Scientist: What is the target?

Colleague: A NadR/Ttd14 AAA domain-containing protein from Flavobacteriaceae, possibly just one domain of it. The site spans an exposed strand edge, neighbouring strands and loops, and a helix.

Scientist: The target sequence is: MNPKKVVIAGGPGTGKTTIINKLKEREFLCYDEISRQITLQAREDGIEQLFLTEPLLFSEKLLEGRAKQFIDAENESESVVFLDRGLPDVIAYMDYIGDTYPKHFVETCESHNYDAIFILAPWQEIFYK

The starting design, a 63-residue minibinder, is: QVVIINLNPDKKKAVLYSTDPDVSASTEKLKYEKEDGKLYATFRLIMSFDGITITLDVRLRVN

The two are predicted to dock like this:
């Protein structure tokens, strides 16, 4: 049986880390957010500030890594797997910075269907995406 | 299958929106507390999806 795949999303300061830590305390399996790992690897490859200087390349690596997490989660023995951010967060980021992105970004999101997505939004207004 | 959870410290409530009736969240015992100029929300978060219910007791900074 495939585990339920549940995304916990939100920007900095929204309490996402607190929620993820509480889930880990309850001994749920949680896949960690990967953006730091990607930026550290890029520095080793000679790109100092990947997310600032190459936002499309950064987003391609996020898309690839989060798609891998989805597939890996499907192979877990647990009934539920939580993911600290997911594929739709890549599109939300690109939309936020106003950059265009190839159509395979949307196609990838549409081909990887999470069972639930919980978004911790900032107070100021209720915006979707 | 998306639920948005928006804590509103100015009105001392949470706004919850769901695009799928089978995926939901709610809060219970929501309180806002101020400590050293920092504002905290303490609540029970209840998440439901596909017949599964998960409950967390949460304290987080909201400012």
């Amino acid at each position: 049986m495939n585990p339920k795949k549940v995304v916990i999303a939100g920007g900095p300061g929204t309490g996402k880390t607190t929620i993820i830590n509480k889930l880990k305390e309850r001994e749920f399996l949680c896949y960690d957010e990967i953006s730091r790992q990607i930026t550290l690897q890029a520095r080793e490859d000679g790109i100092e500030q990947l997310f600032l200087t190459e936002p499309l390349l950064f987003s391609e690596k996020l898309l690839e890594g989060r798609a891998k997490q989805f597939i890996d989660a499907e192979n877990e023995s647990e009934s539920v797997v939580f993911l600290d951010r997911g594929l739709p967060d890549v599109i939300a980021y690109m939309d936020y910075i106003g950059d265009t992105y190839p159509k395979h970004f949307v196609e990838t999101c549409e081909s990887h269907n999470y069972d639930a997505i919980f978004i911790l939004a900032p107070w100021q207004e209720i915006f979707y995406k | 299958q998306v639920v948005i959870i928006n804590l509103n410290p100015d009105k001392k409530k949470a706004v919850l929106y769901s695009t799928d009736p089978d995926v939901s969240a709610s809060t219970e015992k929501l309180k806002y507390e101020k400590e050293d100029g920092k504002l905290y929300a303490t609540f029970r978060l209840i998440m439901s999806f596909d017949g599964i219910t998960i409950t967390l007791d949460v304290r987080l900074r909201v400012n």

How do they meet?

Colleague: Every structure and outcome here is computed, not measured. The binder's first strand pairs with target Ile117 to Ala121, while its other strands cover target Phe118 and the helix bearing Ile19.

Scientist: Take binder Val3 to Glu with Phe49 to Met. Val3 pairs with the target strand and touches Phe118; Phe49 contacts target Val6, Val80, Ala116 and Phe118. Is this variant expected to bind less well than the start?

Colleague: Yes, it is predicted to bind much less well. The binder shifts, Glu3 loses the pairing, and Met49 trades Ala116 and Phe118 for Phe82. A charge probably suits this greasy surface poorly.

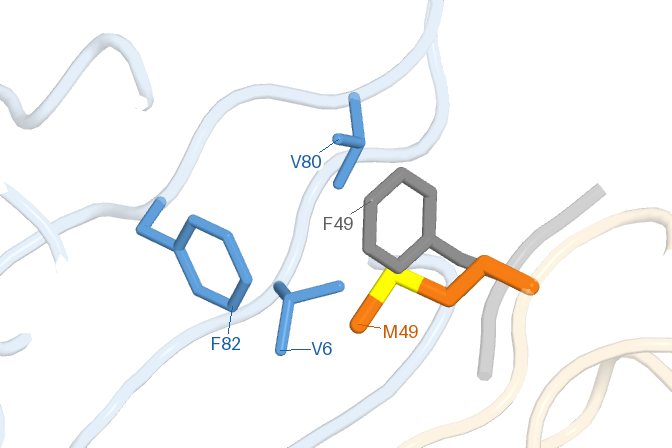
Phe49 to Met near target Val6, Val80 and Phe82, with the old binder overlaid on the new pose, old side chain gray, new orange and target residues blue. In every panel, a dashed line is a polar contact in that particular model; the description keeps to bonds found in a majority of the models.

Scientist: Next, Tyr17 to Phe with Leu60 to Trp. Tyr17 grazes target Tyr128; Leu60 rests on Gly15 and Thr18. Would this variant be predicted to bind less well?

Colleague: Yes, less well. Phe17 makes no lasting contact, and Trp60 swaps target Gly15 for Trp123. The indole may be too bulky there.

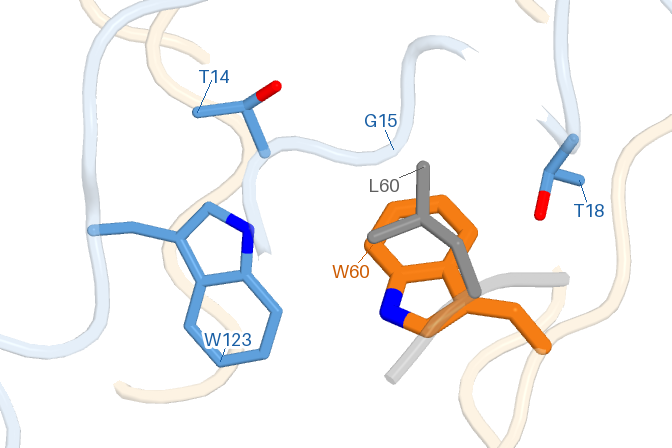
Leu60 to Trp beside target Gly15, Thr18 and Trp123.

Scientist: Val3 to Trp, Val23 to Trp and Met47 to Phe change residues that all touch target Phe118. Do they leave predicted binding unchanged?

Colleague: No, it falls sharply, and no reliable complex emerges. So many large rings probably overcrowd that surface.

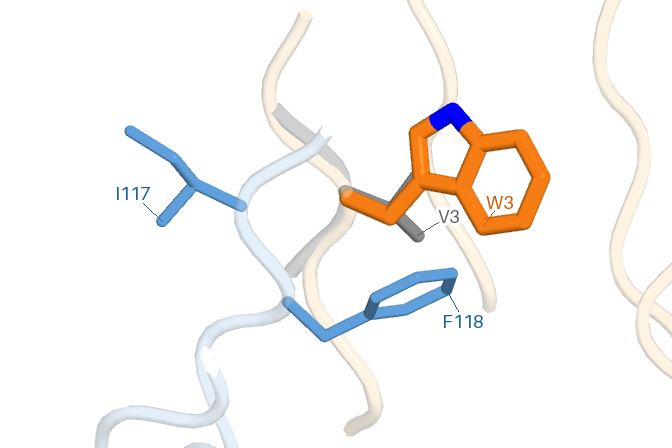
Val3 to Trp with target Ile117 and Phe118.

Scientist: Consider Leu7 to Lys with Phe49 to Tyr. Leu7 brushes target Ala121 and Trp123; Phe49 fills the patch around Val6. Would one anticipate a drop in predicted binding?

Colleague: Yes, a large drop is predicted. The binder moves, Lys7 meets target Trp123, and Tyr49 exchanges Ala116 for Lys4. Its hydroxyl may be unwelcome among nonpolar groups.

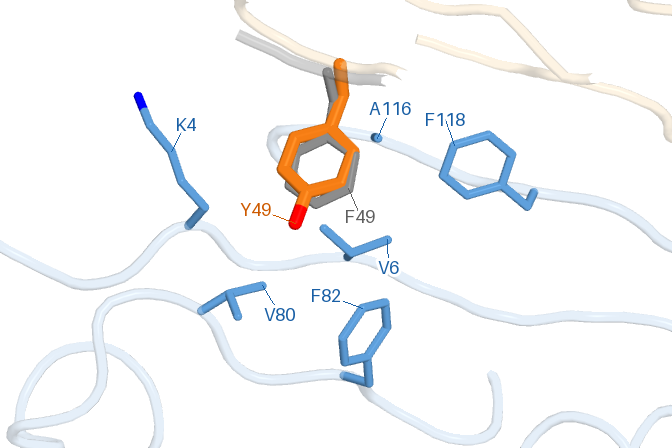
Phe49 to Tyr among target Lys4, Val6, Val80 and Phe118.

Scientist: Now Met47 to Ser, Ser48 to Arg and Arg61 to Leu. Met47 lies against target Phe118, Ser48 skims it, and Arg61 skims Gly13. Would the modelled variant bind less well?

Colleague: Yes, much less well, with no trustworthy placement. Serine plausibly leaves a hydrophobic gap, though the other edits could contribute.

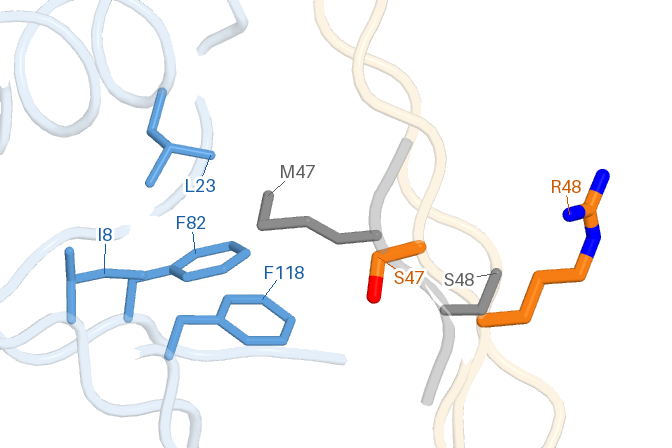
Met47 to Ser and Ser48 to Arg near target Ile8, Phe82 and Phe118.

Scientist: What about Asn6 to Pro with Leu45 to Ile? Asn6 hydrogen-bonds to the backbone of target Pro122 and Trp123; Leu45 grazes Ile19. Is predicted binding unchanged?

Colleague: No, it goes down. Ile45 settles against target Ile19, but Pro6 loses those bonds and only brushes Ala121. Proline may constrain the loop awkwardly.

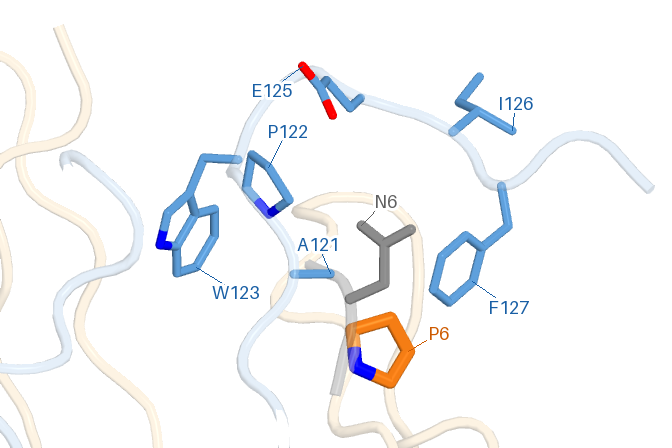
Asn6 to Pro beside target Ala121, Pro122 and Trp123.

Scientist: Take Gln1 to Val with Pro9 to Met. Gln1 hydrogen-bonds to the backbones of target Tyr114 and Ile117; Pro9 touches Trp123. Is this variant expected to bind less well?

Colleague: Yes, the predicted binding is weaker. Met9 still touches Trp123 and Val1 still pairs with Ile117, but valine's side chain cannot bond to Tyr114, a possible cause.

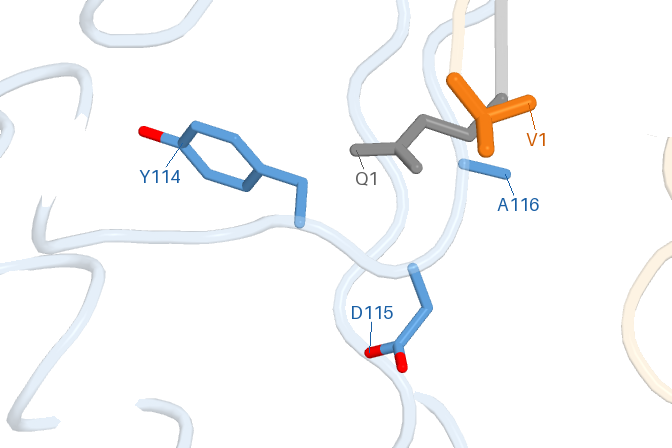
Gln1 to Val near target Tyr114, Asp115 and Ala116.

Scientist: And Gln1 to Asn with Ile54 to Val? Gln1 makes those same bonds, and Ile54 contacts target Phe28 and Phe82. Would this be expected to bind less well?

Colleague: No, it is expected to bind better, and becomes the best design so far. Both positions keep their contacts, while binder Phe49 gains target Phe82 and binder Ile52 gains Val80. Shorter side chains may allow closer seating, though neither edit is isolated.

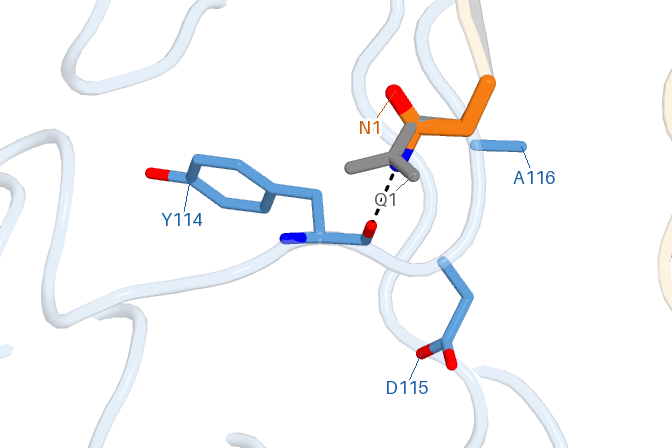
Gln1 to Asn near target Tyr114, Asp115 and Ala116.

Scientist: On that design, take Asn6 to His with Ser48 to Asn. Asn6 bonds to target Pro122 and touches Trp123; Ser48 skims Phe118. Is predicted binding unchanged?

Colleague: Yes, essentially, so neither is kept. Asn48 still skims Phe118, and His6 moves to Ala121. The Pro122 bond therefore seems dispensable.

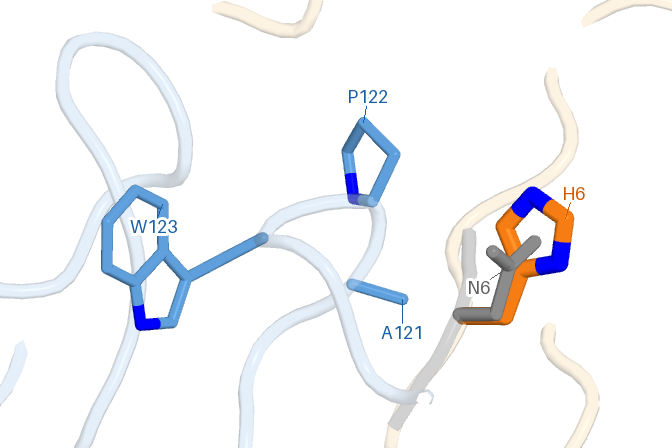
Asn6 to His beside target Ala121, Pro122 and Trp123.

Scientist: Next, Ile5 to Trp with Leu7 to Asn. Ile5 pairs with target Ile119 and Ala121 and touches Leu120; Leu7 brushes Ala121 and Trp123. Is this expected to bind less well than the best design so far?

Colleague: Yes, the predicted binding is far weaker. Trp5 adds target Ile19 and Phe118, and Asn7 bonds to Thr14's backbone, but the binder loses its Tyr114 bond and Val54's contact with Phe82. The ring may wedge the surfaces apart.

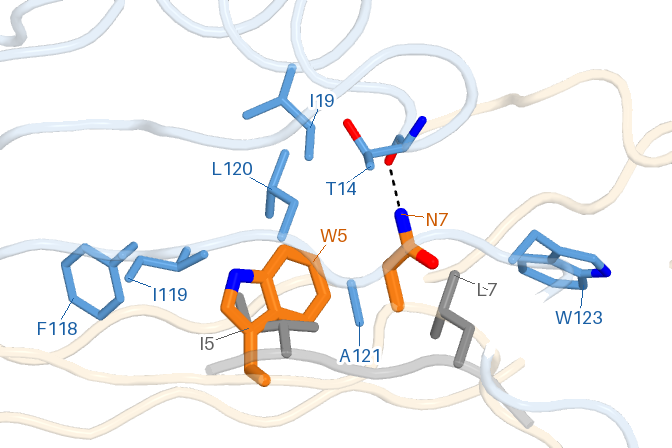
Ile5 to Trp and Leu7 to Asn with target Thr14, Ile19, Phe118 and Leu120.

Scientist: Suppose Ile5 to Tyr comes with Met47 to Ile, changing the residues against target Leu120 and Phe118. Would the modelled variant bind less well?

Colleague: Yes, much less well. Ile47 adds target Phe82, but Tyr5 loses the strand pairing. Again, an aromatic at position 5 seems too large.

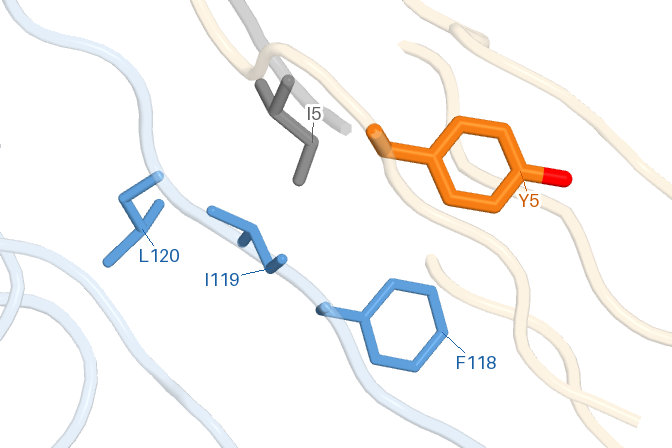
Ile5 to Tyr by target Phe118, Ile119 and Leu120.

Scientist: Consider Ala25 to Tyr, Arg59 to Lys and Leu60 to Met. Ala25 touches target Phe118, Arg59 grazes Thr18, and Leu60 rests on Gly15. Is predicted binding unchanged?

Colleague: No, it drops. Lys59 still grazes Thr18 and Met60 adds Thr18 and Ile19, but Tyr25 hardly reaches Phe118 and the Tyr114 bond disappears. Tyrosine may not fit alanine's space.

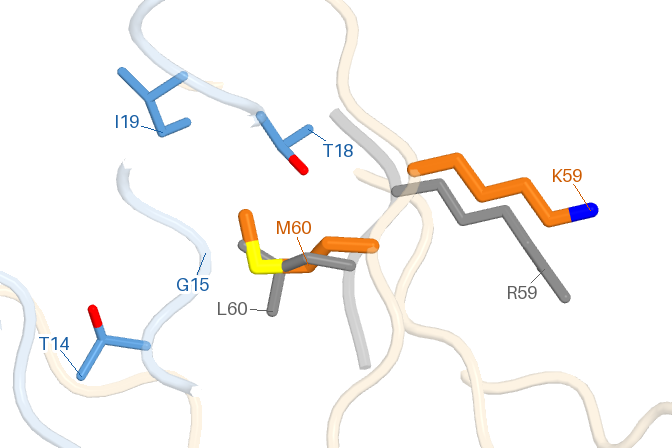
Leu60 to Met and Arg59 to Lys near target Gly15, Thr18 and Ile19.

Scientist: Now Phe49 to Tyr with Thr55 to Val. Phe49 contacts target Val6, Val80, Phe82, Ala116 and Phe118; Thr55's backbone bonds to Arg26. Would one anticipate a fall in predicted binding?

Colleague: Yes, a steep fall is predicted. Val55 keeps its bond, but Tyr49 abandons the patch for target Lys4. This strengthens the suspicion that the hydroxyl is costly.

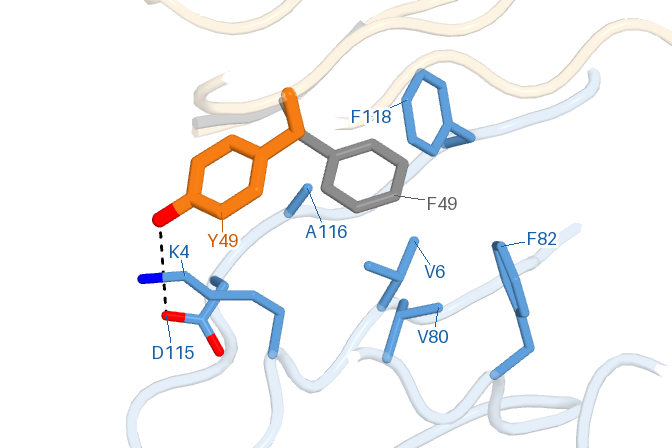
Phe49 to Tyr with target Lys4, Val6, Val80, Phe82 and Phe118.

Scientist: Take Val3 to Ile with Ile5 to Met. Both pair with the target strand, touching Phe118 and Leu120 respectively. Would this be predicted to bind less well?

Colleague: Yes, less well. The pairing survives, but Met5 loses target Leu120, and binder Val23 loses Ala116 and Phe118. Side-chain shape apparently matters even among hydrophobic residues.

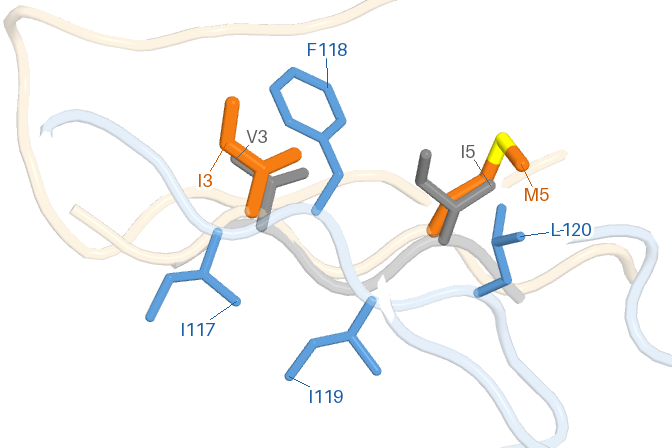
Ile5 to Met and Val3 to Ile along target Ile117 to Leu120.

Scientist: What about Pro9 to Tyr, Phe49 to Ala and Asp57 to Ser? Pro9 touches target Trp123, Phe49 fills its patch, and Asp57 skims Lys22. Is predicted binding unchanged?

Colleague: No, it falls steeply, with no dependable complex. Losing the Phe49 ring is the likeliest cause, since alanine covers so little.

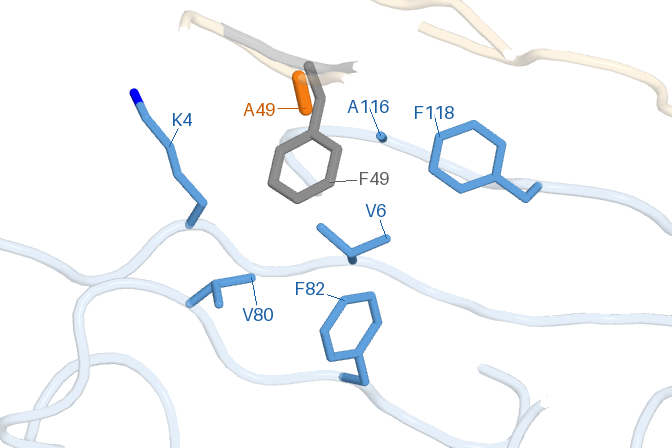
Phe49 to Ala among target Val6, Val80, Phe82 and Phe118.

Scientist: Next, Leu56 to Glu with Val62 to Ile. Leu56 lies against target Lys22 and Leu23; Val62's backbone bonds to Trp123. Is this variant expected to bind less well?

Colleague: Yes, the predicted binding is far weaker, although Glu56 keeps those neighbours and forms a salt bridge with target Arg26. Ile62 touches Trp123 without the bond. The salt bridge may not repay placing a charge against Leu23.

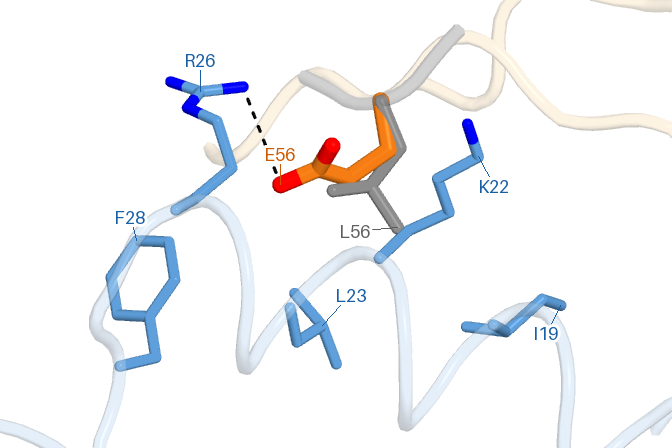
Leu56 to Glu beside target Lys22, Leu23 and Arg26.

Scientist: Consider Val54 to Tyr with Asp57 to Asn. Val54 contacts target Phe28 and Phe82; Asp57 skims Lys22. Would the modelled variant bind less well?

Colleague: Yes, much less well. Asn57 still skims Lys22. Tyr54 adds target Val80, while binder Phe49 loses Phe82 and Ile52 loses Val80, suggesting that the ring displaces its neighbours.

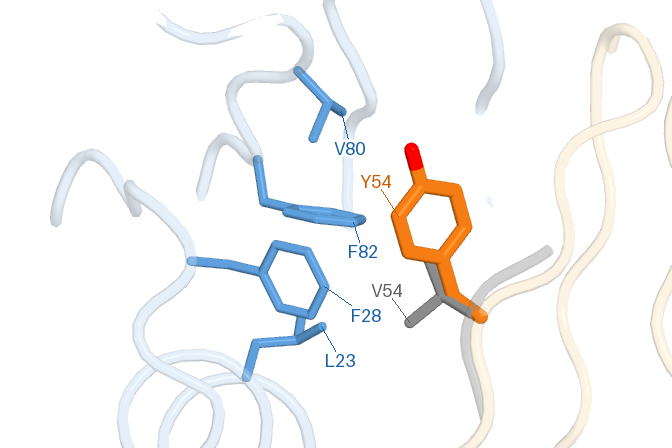
Val54 to Tyr near target Phe28, Val80 and Phe82.

Scientist: Take Ile4 to Thr with Asn8 to Asp. Ile4 touches target Ile119, and Asn8 brushes Trp123. Is predicted binding unchanged?

Colleague: No, it goes up, making this the best design so far. Thr4 hydrogen-bonds to target Gln124, while Asp8 has no lasting contact and binder Pro9 leaves Trp123. Threonine suits a strand and offers a hydroxyl, which may explain the gain, though Asp8 could contribute.

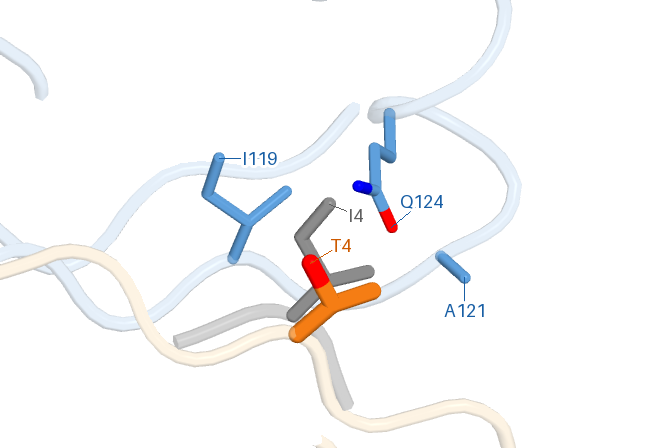
Ile4 to Thr with target Ile119, Ala121 and Gln124.

Scientist: On that design, consider Lys13 to Arg, Thr19 to Asp and Lys29 to Leu. None steadily touches the target. Would one anticipate a drop in predicted binding?

Colleague: No, the variant is predicted to bind better, so these edits are kept. The new residues make no steady contact either, but binder Leu45, Met47 and Val58 gain target Ile19, Ile8 and Thr18, respectively. Any effect seems indirect; the contacts don't reveal its cause.

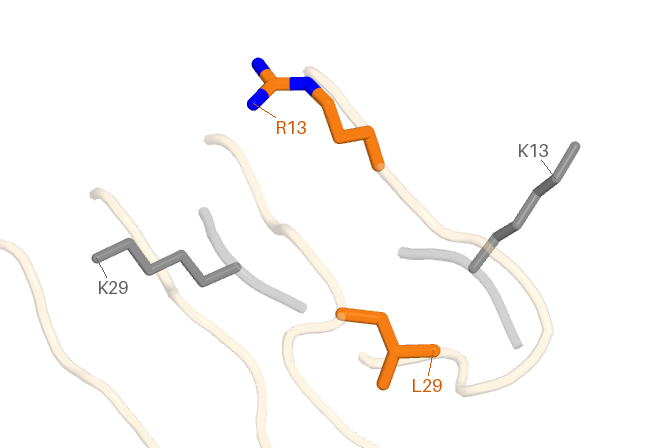
Lys13 to Arg and Lys29 to Leu, with the old binder overlaid on the new pose and no target residue near enough to draw.

Scientist: Which design is best overall?

Colleague: That one, carrying Asn1, Thr4, Asp8, Arg13, Asp19, Leu29 and Val54. It is predicted to bind far better than the start, through a confidently modelled interface, though Thr4's bond to target Gln124 does not persist.

Its sequence is: NVVTINLDPDKKRAVLYSDDPDVSASTELLKYEKEDGKLYATFRLIMSFDGITVTLDVRLRVN

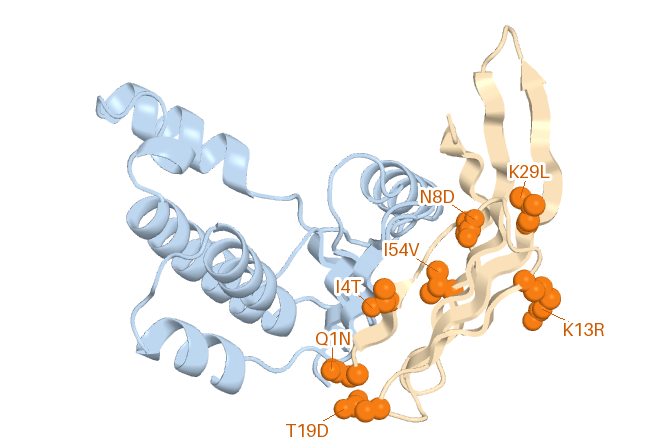
The final complex, target pale blue and binder pale orange, with side chains changed from the start as orange spheres.

Scientist: So what does this target want?

Colleague: The predictions favor backbone pairing with target Ile117 to Ala121, carried by binder Val3 and Ile5, with a short amide at position 1 bonding to target Tyr114 and threonine at position 4. They favor binder Phe49 in the patch around target Val6, Val80 and Phe82, beside a compact Val54, and modest nonpolar side chains at binder positions 23, 25 and 47 over target Phe118. Binder Leu56, Val58 and Leu60 cover the helix, while Asp50 forms a salt bridge with target Lys4.

Because the edits come in groups, individual blame is uncertain. Still, the predictions favor keeping Phe49 and avoiding large rings at binder positions 3, 5, 23, 25, 54 and 60, or negative charges at 3 and 56, even when these add contacts.